Designing a minibinder for a bacterial DUF494 family protein

Target, a DUF494 family protein: MNRNMVDMILYIKKMELKGIDPENIKNNLLMRGYNGHDVKKAIDRSSKLFINKMTERQLSPYEKAYLTDEAAKYLYQLVYYGILSKEQFESVIDDITNYSQHKVSKDELKLLVSIMLFNENPENLSLGDEFDGLTV

Starting binder: DGADILHFALYVLLKRGLITTKEQRDRVVDEFGDRLGLSEEERERFREDKFDEILEMVERYRAR

Predicted starting complex, target first:
Amino acid sequence: MNRNMVDMILYIKKMELKGIDPENIKNNLLMRGYNGHDVKKAIDRSSKLFINKMTERQLSPYEKAYLTDEAAKYLYQLVYYGILSKEQFESVIDDITNYSQHKVSKDELKLLVSIMLFNENPENLSLGDEFDGLTV
Amino acid sequence: DGADILHFALYVLLKRGLITTKEQRDRVVDEFGDRLGLSEEERERFREDKFDEILEMVERYRAR
Repeated sequence: MNRNMVDMILYIKKMELKGIDPENIKNNLLMRGYNGHDVKKAIDRSSKLFINKMTERQLSPYEKAYLTDEAAKYLYQLVYYGILSKEQFESVIDDITNYSQHKVSKDELKLLVSIMLFNENPENLSLGDEFDGLTV
Repeated sequence: DGADILHFALYVLLKRGLITTKEQRDRVVDEFGDRLGLSEEERERFREDKFDEILEMVERYRAR
């Protein structure tokens, strides 16, 4: 079963927007198979994020050519829920458009986002828990 | 497909300076290989000819 910190945070933010009670959000994550430590970490990280309701940045036709529709939708959600800053969004687009070997899938985008958010230095690189969510 | 994912992962990690040694590369190749079901033959290509290809891509980006 694939688990991903970014996906937990995204789920939490979506449920909060729907008005779902925080305890129910926690219990739903536990029922999905996430352990309590990871759930607590995701809730803590999500409490520090701000939704960008009035901010819009759209991918150009040129940029859209470098990722699948599913990946583009996921990327828009990450910016909307404040998981990616505008600067981080532009960094992601730079990576994708300069790679140019194939359209970047949602799974590859999750990988890139996890690398960017959770690995600051080569000496501290961790590929374990942050890459568990490479699929769906 | 798993080989495409590893190709992209190595590009990103190299471009961002998060791997800088053969030991770090080999760790990434093996960790992704395990998770993505890559054969040892595929992994060896990512340690040799495919790795050189990815390095050239990163160097071309930096020269722009």

All structures and effects described here come from computational prediction, and real binding may differ.

1. What do aspartates in place of the binder's Glu31 and Arg35 do? Result: The mutant ranks lower than the starting design, which remains the current lead. Glu31 had rested against the target's Leu127, while Arg35 bonded to the backbone of target residues Leu127 and Gly128 and paired with Asp132. The short acidic replacements keep none of this, and the binder shifts.

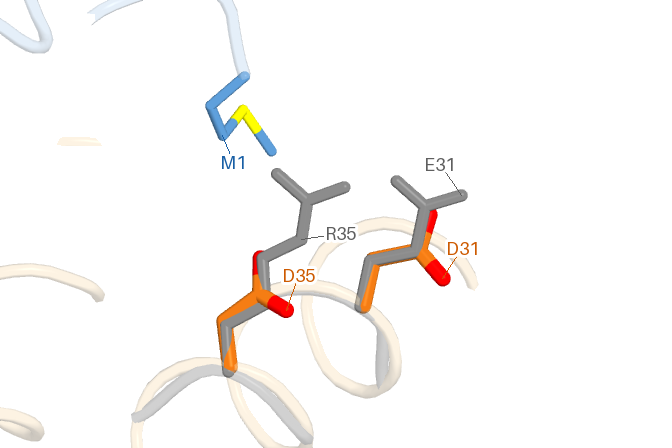
Aspartates at binder positions 31 and 35 with target Met1, the old binder overlaid on the new pose; old side chains are gray, new ones orange and target residues blue. Throughout, dashed lines are the polar contacts of just the one model drawn; the text counts only contacts that most of the models share.

2. How does the binder take arginine in place of Lys15 and leucine in place of Phe32? Result: Its rank hardly moves, so the lead stands. Arg15 keeps lysine's salt bridges to the target's Asp94 and Asp95 and packs against both. Leu32 gives up most of phenylalanine's contact with target Leu111, Phe131 and Leu134, though binder Ala9 now reaches Leu111.

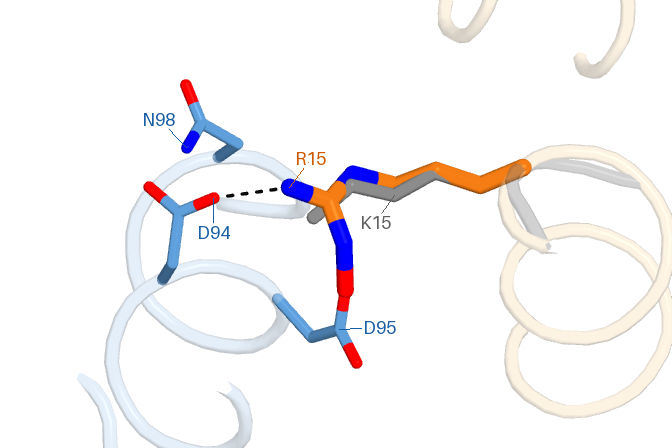
Arginine in place of Lys15, overlaid in the new pose, with target Asp94, Asp95 and Asn98.

3. What about glutamine in place of the binder's Leu13 and tyrosine in place of Arg64? Result: The pair is expected to reduce affinity. Leu13 had nestled against the target's Ile115 and Leu125, a greasy surface probably ill suited to polar glutamine, which meets Pro122 instead. Tyr64 loses arginine's hydrogen bond to target Asn98.

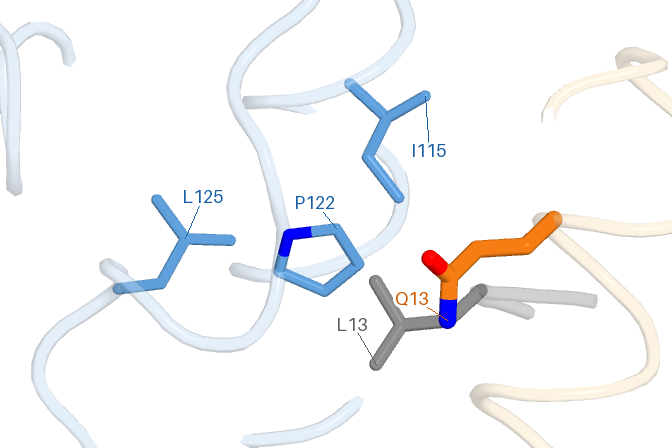
Glutamine in place of Leu13, with target Ile115, Pro122 and Leu125.

4. Next, what of tyrosine in place of Phe8 and valine in place of Leu13, both in the binder's first helix? Result: This mutant ranks far lower. It cannot be placed reliably on the target, so new contacts are unknown. Phe8 had sat among target Tyr99, Val104, Glu108 and Leu112; an added hydroxyl there, a shorter side chain at 13, or both may spoil the fit.

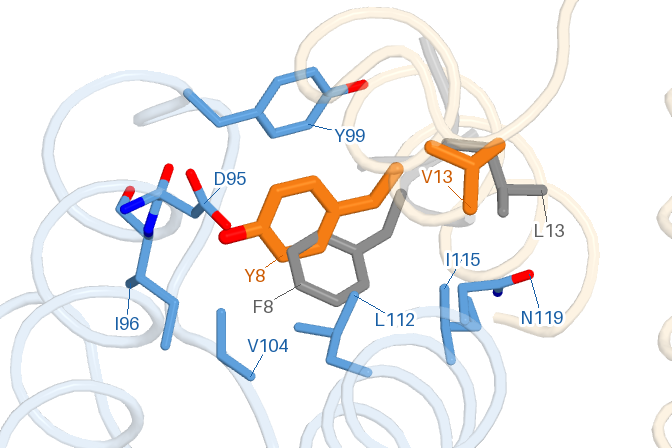
Tyrosine at 8 and valine at 13, with target residues including Tyr99, Val104, Leu112 and Ile115.

5. What follows from glutamate in place of the binder's Ile19 and histidine in place of Arg35? Result: Affinity is expected to fall sharply. Again no trustworthy binding arrangement emerges. Ile19, in a loop, had only grazed the target's Leu125, whereas Arg35 had supplied hydrogen bonds and a salt bridge. Either substitution could be responsible.

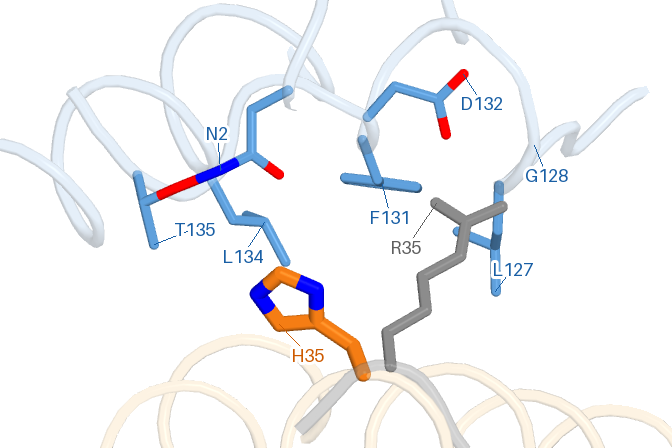
Histidine in place of Arg35, overlaid on the earlier pose, with target residues including Leu127, Gly128 and Asp132.

6. What happens with arginine in place of both Asp4 and Lys15, tyrosine in place of Leu36 and glutamine in place of Tyr61 in the binder? Result: The mutant ranks higher and becomes the current lead. Asp4 had merely leaned on the target's His102. Long, positive Arg4 hydrogen-bonds to target His102 and the Lys103 backbone, and forms a salt bridge with Glu108. Arg15 retains both salt bridges, Tyr36 stays peripheral, and Gln61 trades a bond to target Asp94 for one to the Asn98 backbone. Binder Tyr11 also gains bonds to the target backbone at Asp95 and Tyr99. Arg4 is a plausible contributor, but is not tested alone.

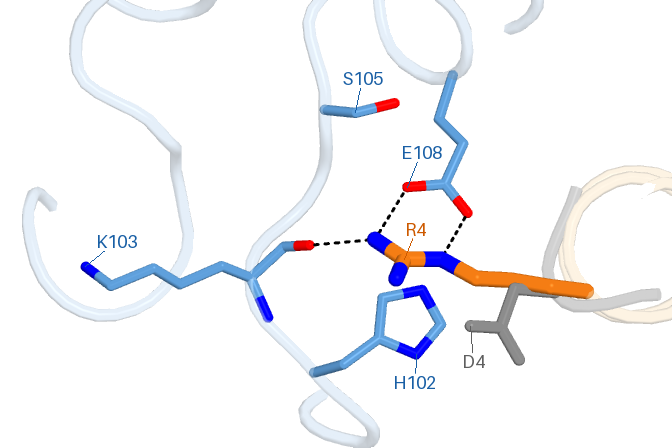
Arginine in place of Asp4, with target His102, Lys103, Ser105 and Glu108.

7. How does the binder fare with histidine in place of Arg4, lysine in place of Arg15, tyrosine in place of Leu18 and aspartate in place of Glu31? Result: It ranks below the current lead. His4 loses the target's Glu108, and Lys15 pairs only with Asp95. Tyr18 leaves the target loop from Asn119 to Pro122 for Ile115, Asp31 lets go of target Leu127, and the binder shifts.

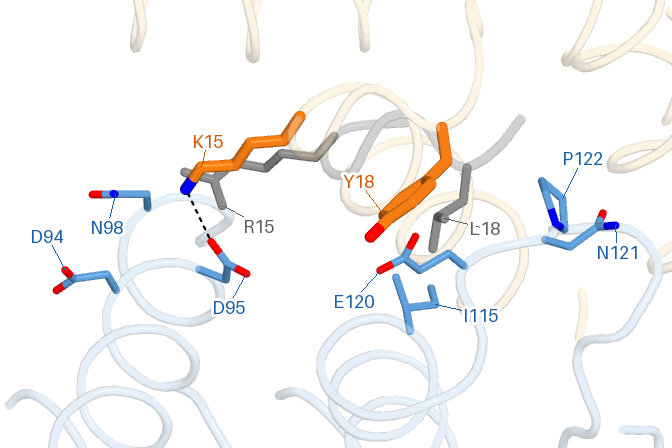
Tyrosine at 18 and lysine at 15, with target residues including Asp94, Asp95, Ile115 and Pro122.

8. What is the effect of tyrosine in place of the binder's Phe8 and isoleucine in place of Val12? Result: A large reduction in affinity is expected. Tyr8 keeps phenylalanine's neighbors, and Ile12 adds target Asp95 to Leu112 and Ile115, so these contacts do not explain the drop. Both mutants carrying Tyr8 rank far lower, suggesting its hydroxyl is unwelcome in this largely hydrophobic site.

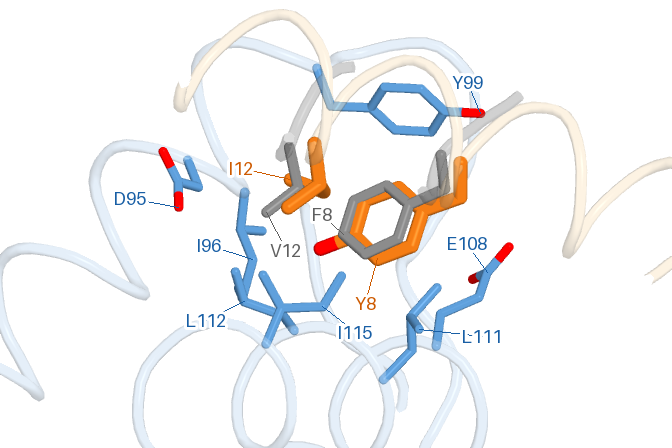
Tyrosine at 8 and isoleucine at 12, with target residues including Tyr99, Leu112 and Ile115.

9. And histidine in place of the binder's Arg16, with phenylalanine in place of Leu18? Result: This combination ranks lower. Arg16 had bonded to the target's Ser91, paired with Asp95 and lain against Met116. Shorter, mostly neutral histidine reaches only Asp95, through a hydrogen bond. Phe18 picks up target Ile115 but loses Glu120 and Asn121.

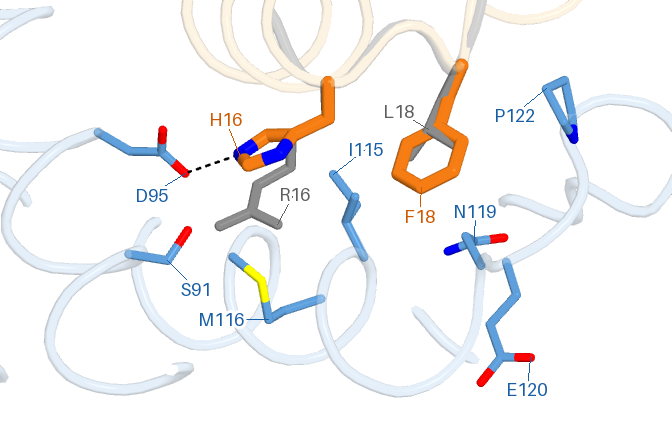
Phenylalanine at 18 and histidine at 16, with target residues including Ser91, Asp95, Met116 and Asn119.

10. What comes of isoleucine in place of the binder's Val12 and serine in place of Met57? Result: Expected affinity is essentially unchanged, and the lead is kept. Ile12 again adds target Asp95, while little Ser57 loses methionine's packing against target Tyr99 and Gln101. Since isoleucine is tolerated here, Tyr8 looks the likelier cause of the drop in mutant 8.

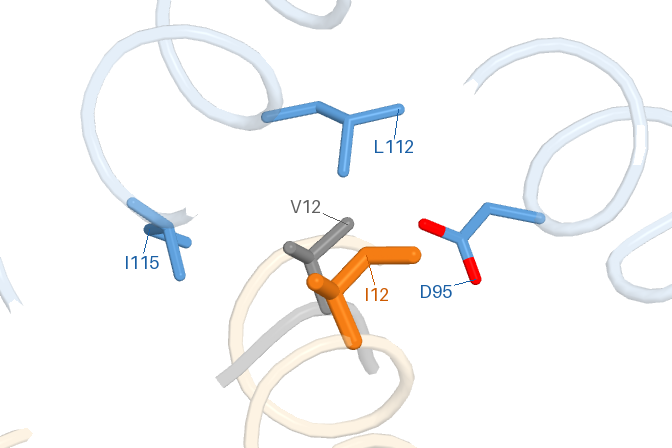
Isoleucine in place of Val12, with target Asp95, Leu112 and Ile115.

11. How about aspartate in place of Arg4, phenylalanine in place of Tyr11, lysine in place of Arg15 and arginine in place of Gln61 in the binder? Result: Together they are expected to reduce affinity. Asp4 keeps only its packing on the target's His102, and Phe11 lacks the hydroxyl for bonding to the target backbone. Lys15 preserves both salt bridges and Arg61 the bond to target Asn98, so positions 4 and 11 are the stronger suspects.

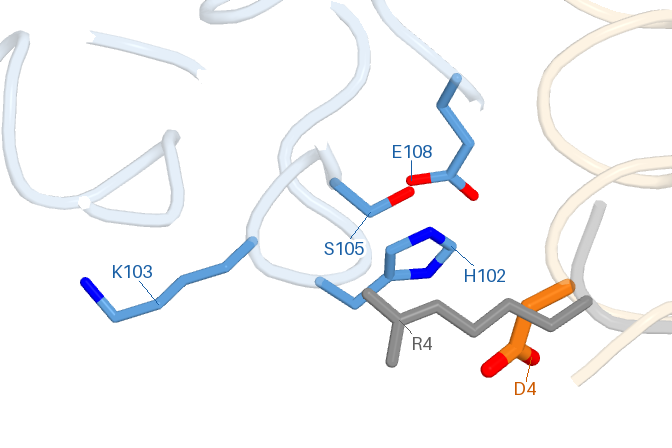
Aspartate in place of Arg4, with target His102, Lys103, Ser105 and Glu108.

12. What do isoleucine in place of the binder's Leu18 and alanine in place of Glu31 bring? Result: The mutant ranks about level with the current lead and is not carried forward. Ile18 keeps only Asn119 of the target loop, and Ala31 scarcely reaches target Leu127. The lost packing apparently matters little.

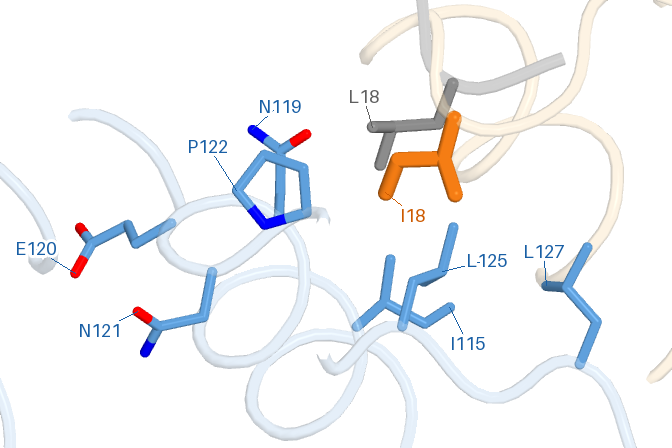
Isoleucine in place of Leu18, with target residues including Asn119, Glu120, Asn121 and Pro122.

13. What about leucine in place of the binder's Ile5 and glutamine in place of Glu31? Result: The pair is expected to enhance affinity, making this the current lead. Ile5 had only brushed the target, but Leu5 settles against its Asp107 and Glu108. Neutral Gln31, which can donate hydrogen bonds, leaves target Leu127 and bonds to the Thr135 backbone. The binder shifts, bringing its Ala9 onto target Leu111. Either substitution may help.

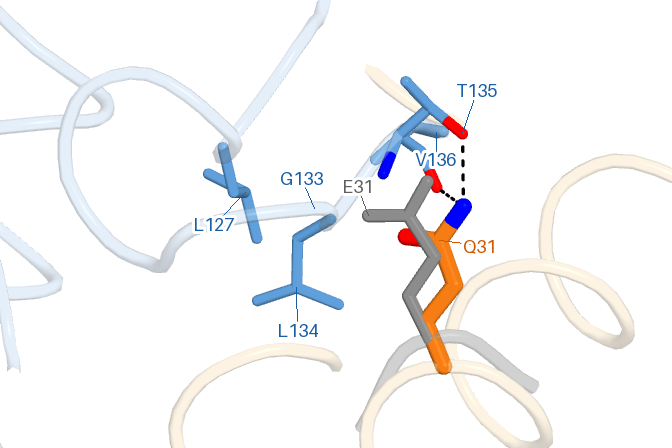
Glutamine in place of Glu31, with target Leu127 and Gly133 through Val136.

14. What is the effect of arginine in place of the binder's Asp30 and alanine in place of Glu41? Result: The rank stays much the same, so the lead holds. Neither position, in the second and third helices respectively, makes lasting contact with the target before or after.

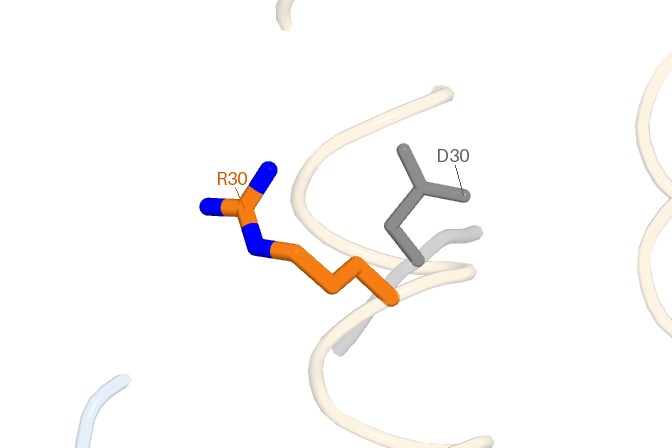
Arginine in place of Asp30, with no target residue near enough to draw.

15. How does the binder respond to glutamate in place of Arg27 and threonine in place of Asp34? Result: No real change in affinity is expected, and neither is kept. Glu27 loses arginine's packing and backbone bond at the target's last residue, Val136, which seem dispensable. Position 34 stays clear of the target.

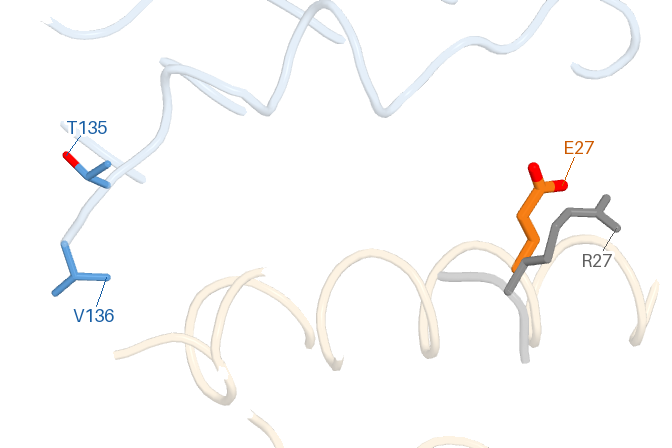
Glutamate in place of Arg27, with target Thr135 and Val136.

16. What happens with aspartate in place of Arg4, arginine in place of Leu5, and tyrosine in place of both Ala9 and Phe32 in the binder? Result: The mutant ranks far lower. Arg5 gains a salt bridge to the target's Asp107, but Asp4 loses arginine's bonds. Bulky Tyr9 meets target Ile115 instead of Leu111, and Tyr32 loses most of its packing. The binder shifts, bringing its Arg35 near the target's like-charged Arg3. No single cause can be separated out.

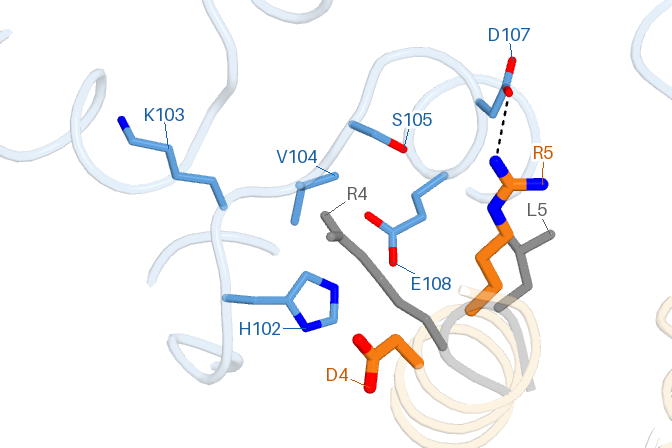
Aspartate at 4 and arginine at 5, with target residues including His102, Asp107 and Glu108.

The best design is mutant 13, which ranks far higher than the start and has a confidently predicted interface. It carries Arg4, Leu5, Arg15, Gln31, Tyr36 and Gln61.

Final binder: DGARLLHFALYVLLRRGLITTKEQRDRVVDQFGDRYGLSEEERERFREDKFDEILEMVERQRAR

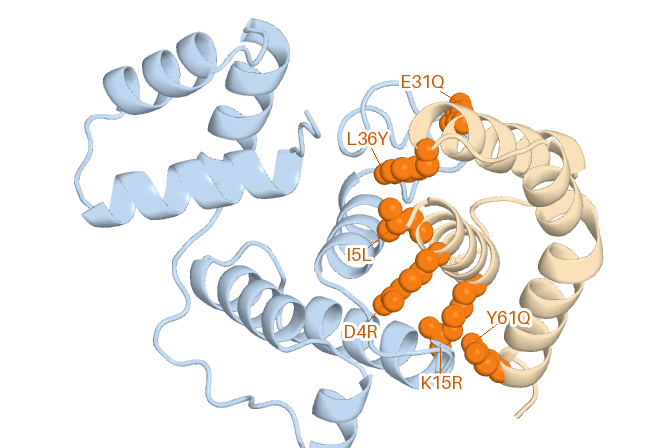
The final complex, with the target pale blue, the binder pale orange and side chains that differ from the start as orange spheres.

The predictions favor a first helix with a hydrophobic center and charged ends. Binder Phe8, Ala9, Val12 and Leu13 cover the target's Tyr99, Val104, Leu111, Leu112 and Ile115. Arginine at binder position 4 meets target Glu108, and positive side chains at 15 and 16 meet Asp94 and Asp95. Leu5 adds packing, while binder Tyr11, Gln31 and Gln61 hydrogen-bond to the target backbone. Binder positions 27, 30, 34, 41 and 57 appear forgiving.

The predictions argue most strongly against tyrosine at binder position 8. They also disfavor aspartate or histidine at 4 and 35, glutamine or valine at 13, histidine at 16, aromatic rings at 18 and aspartate at 31, though each appears only alongside other substitutions.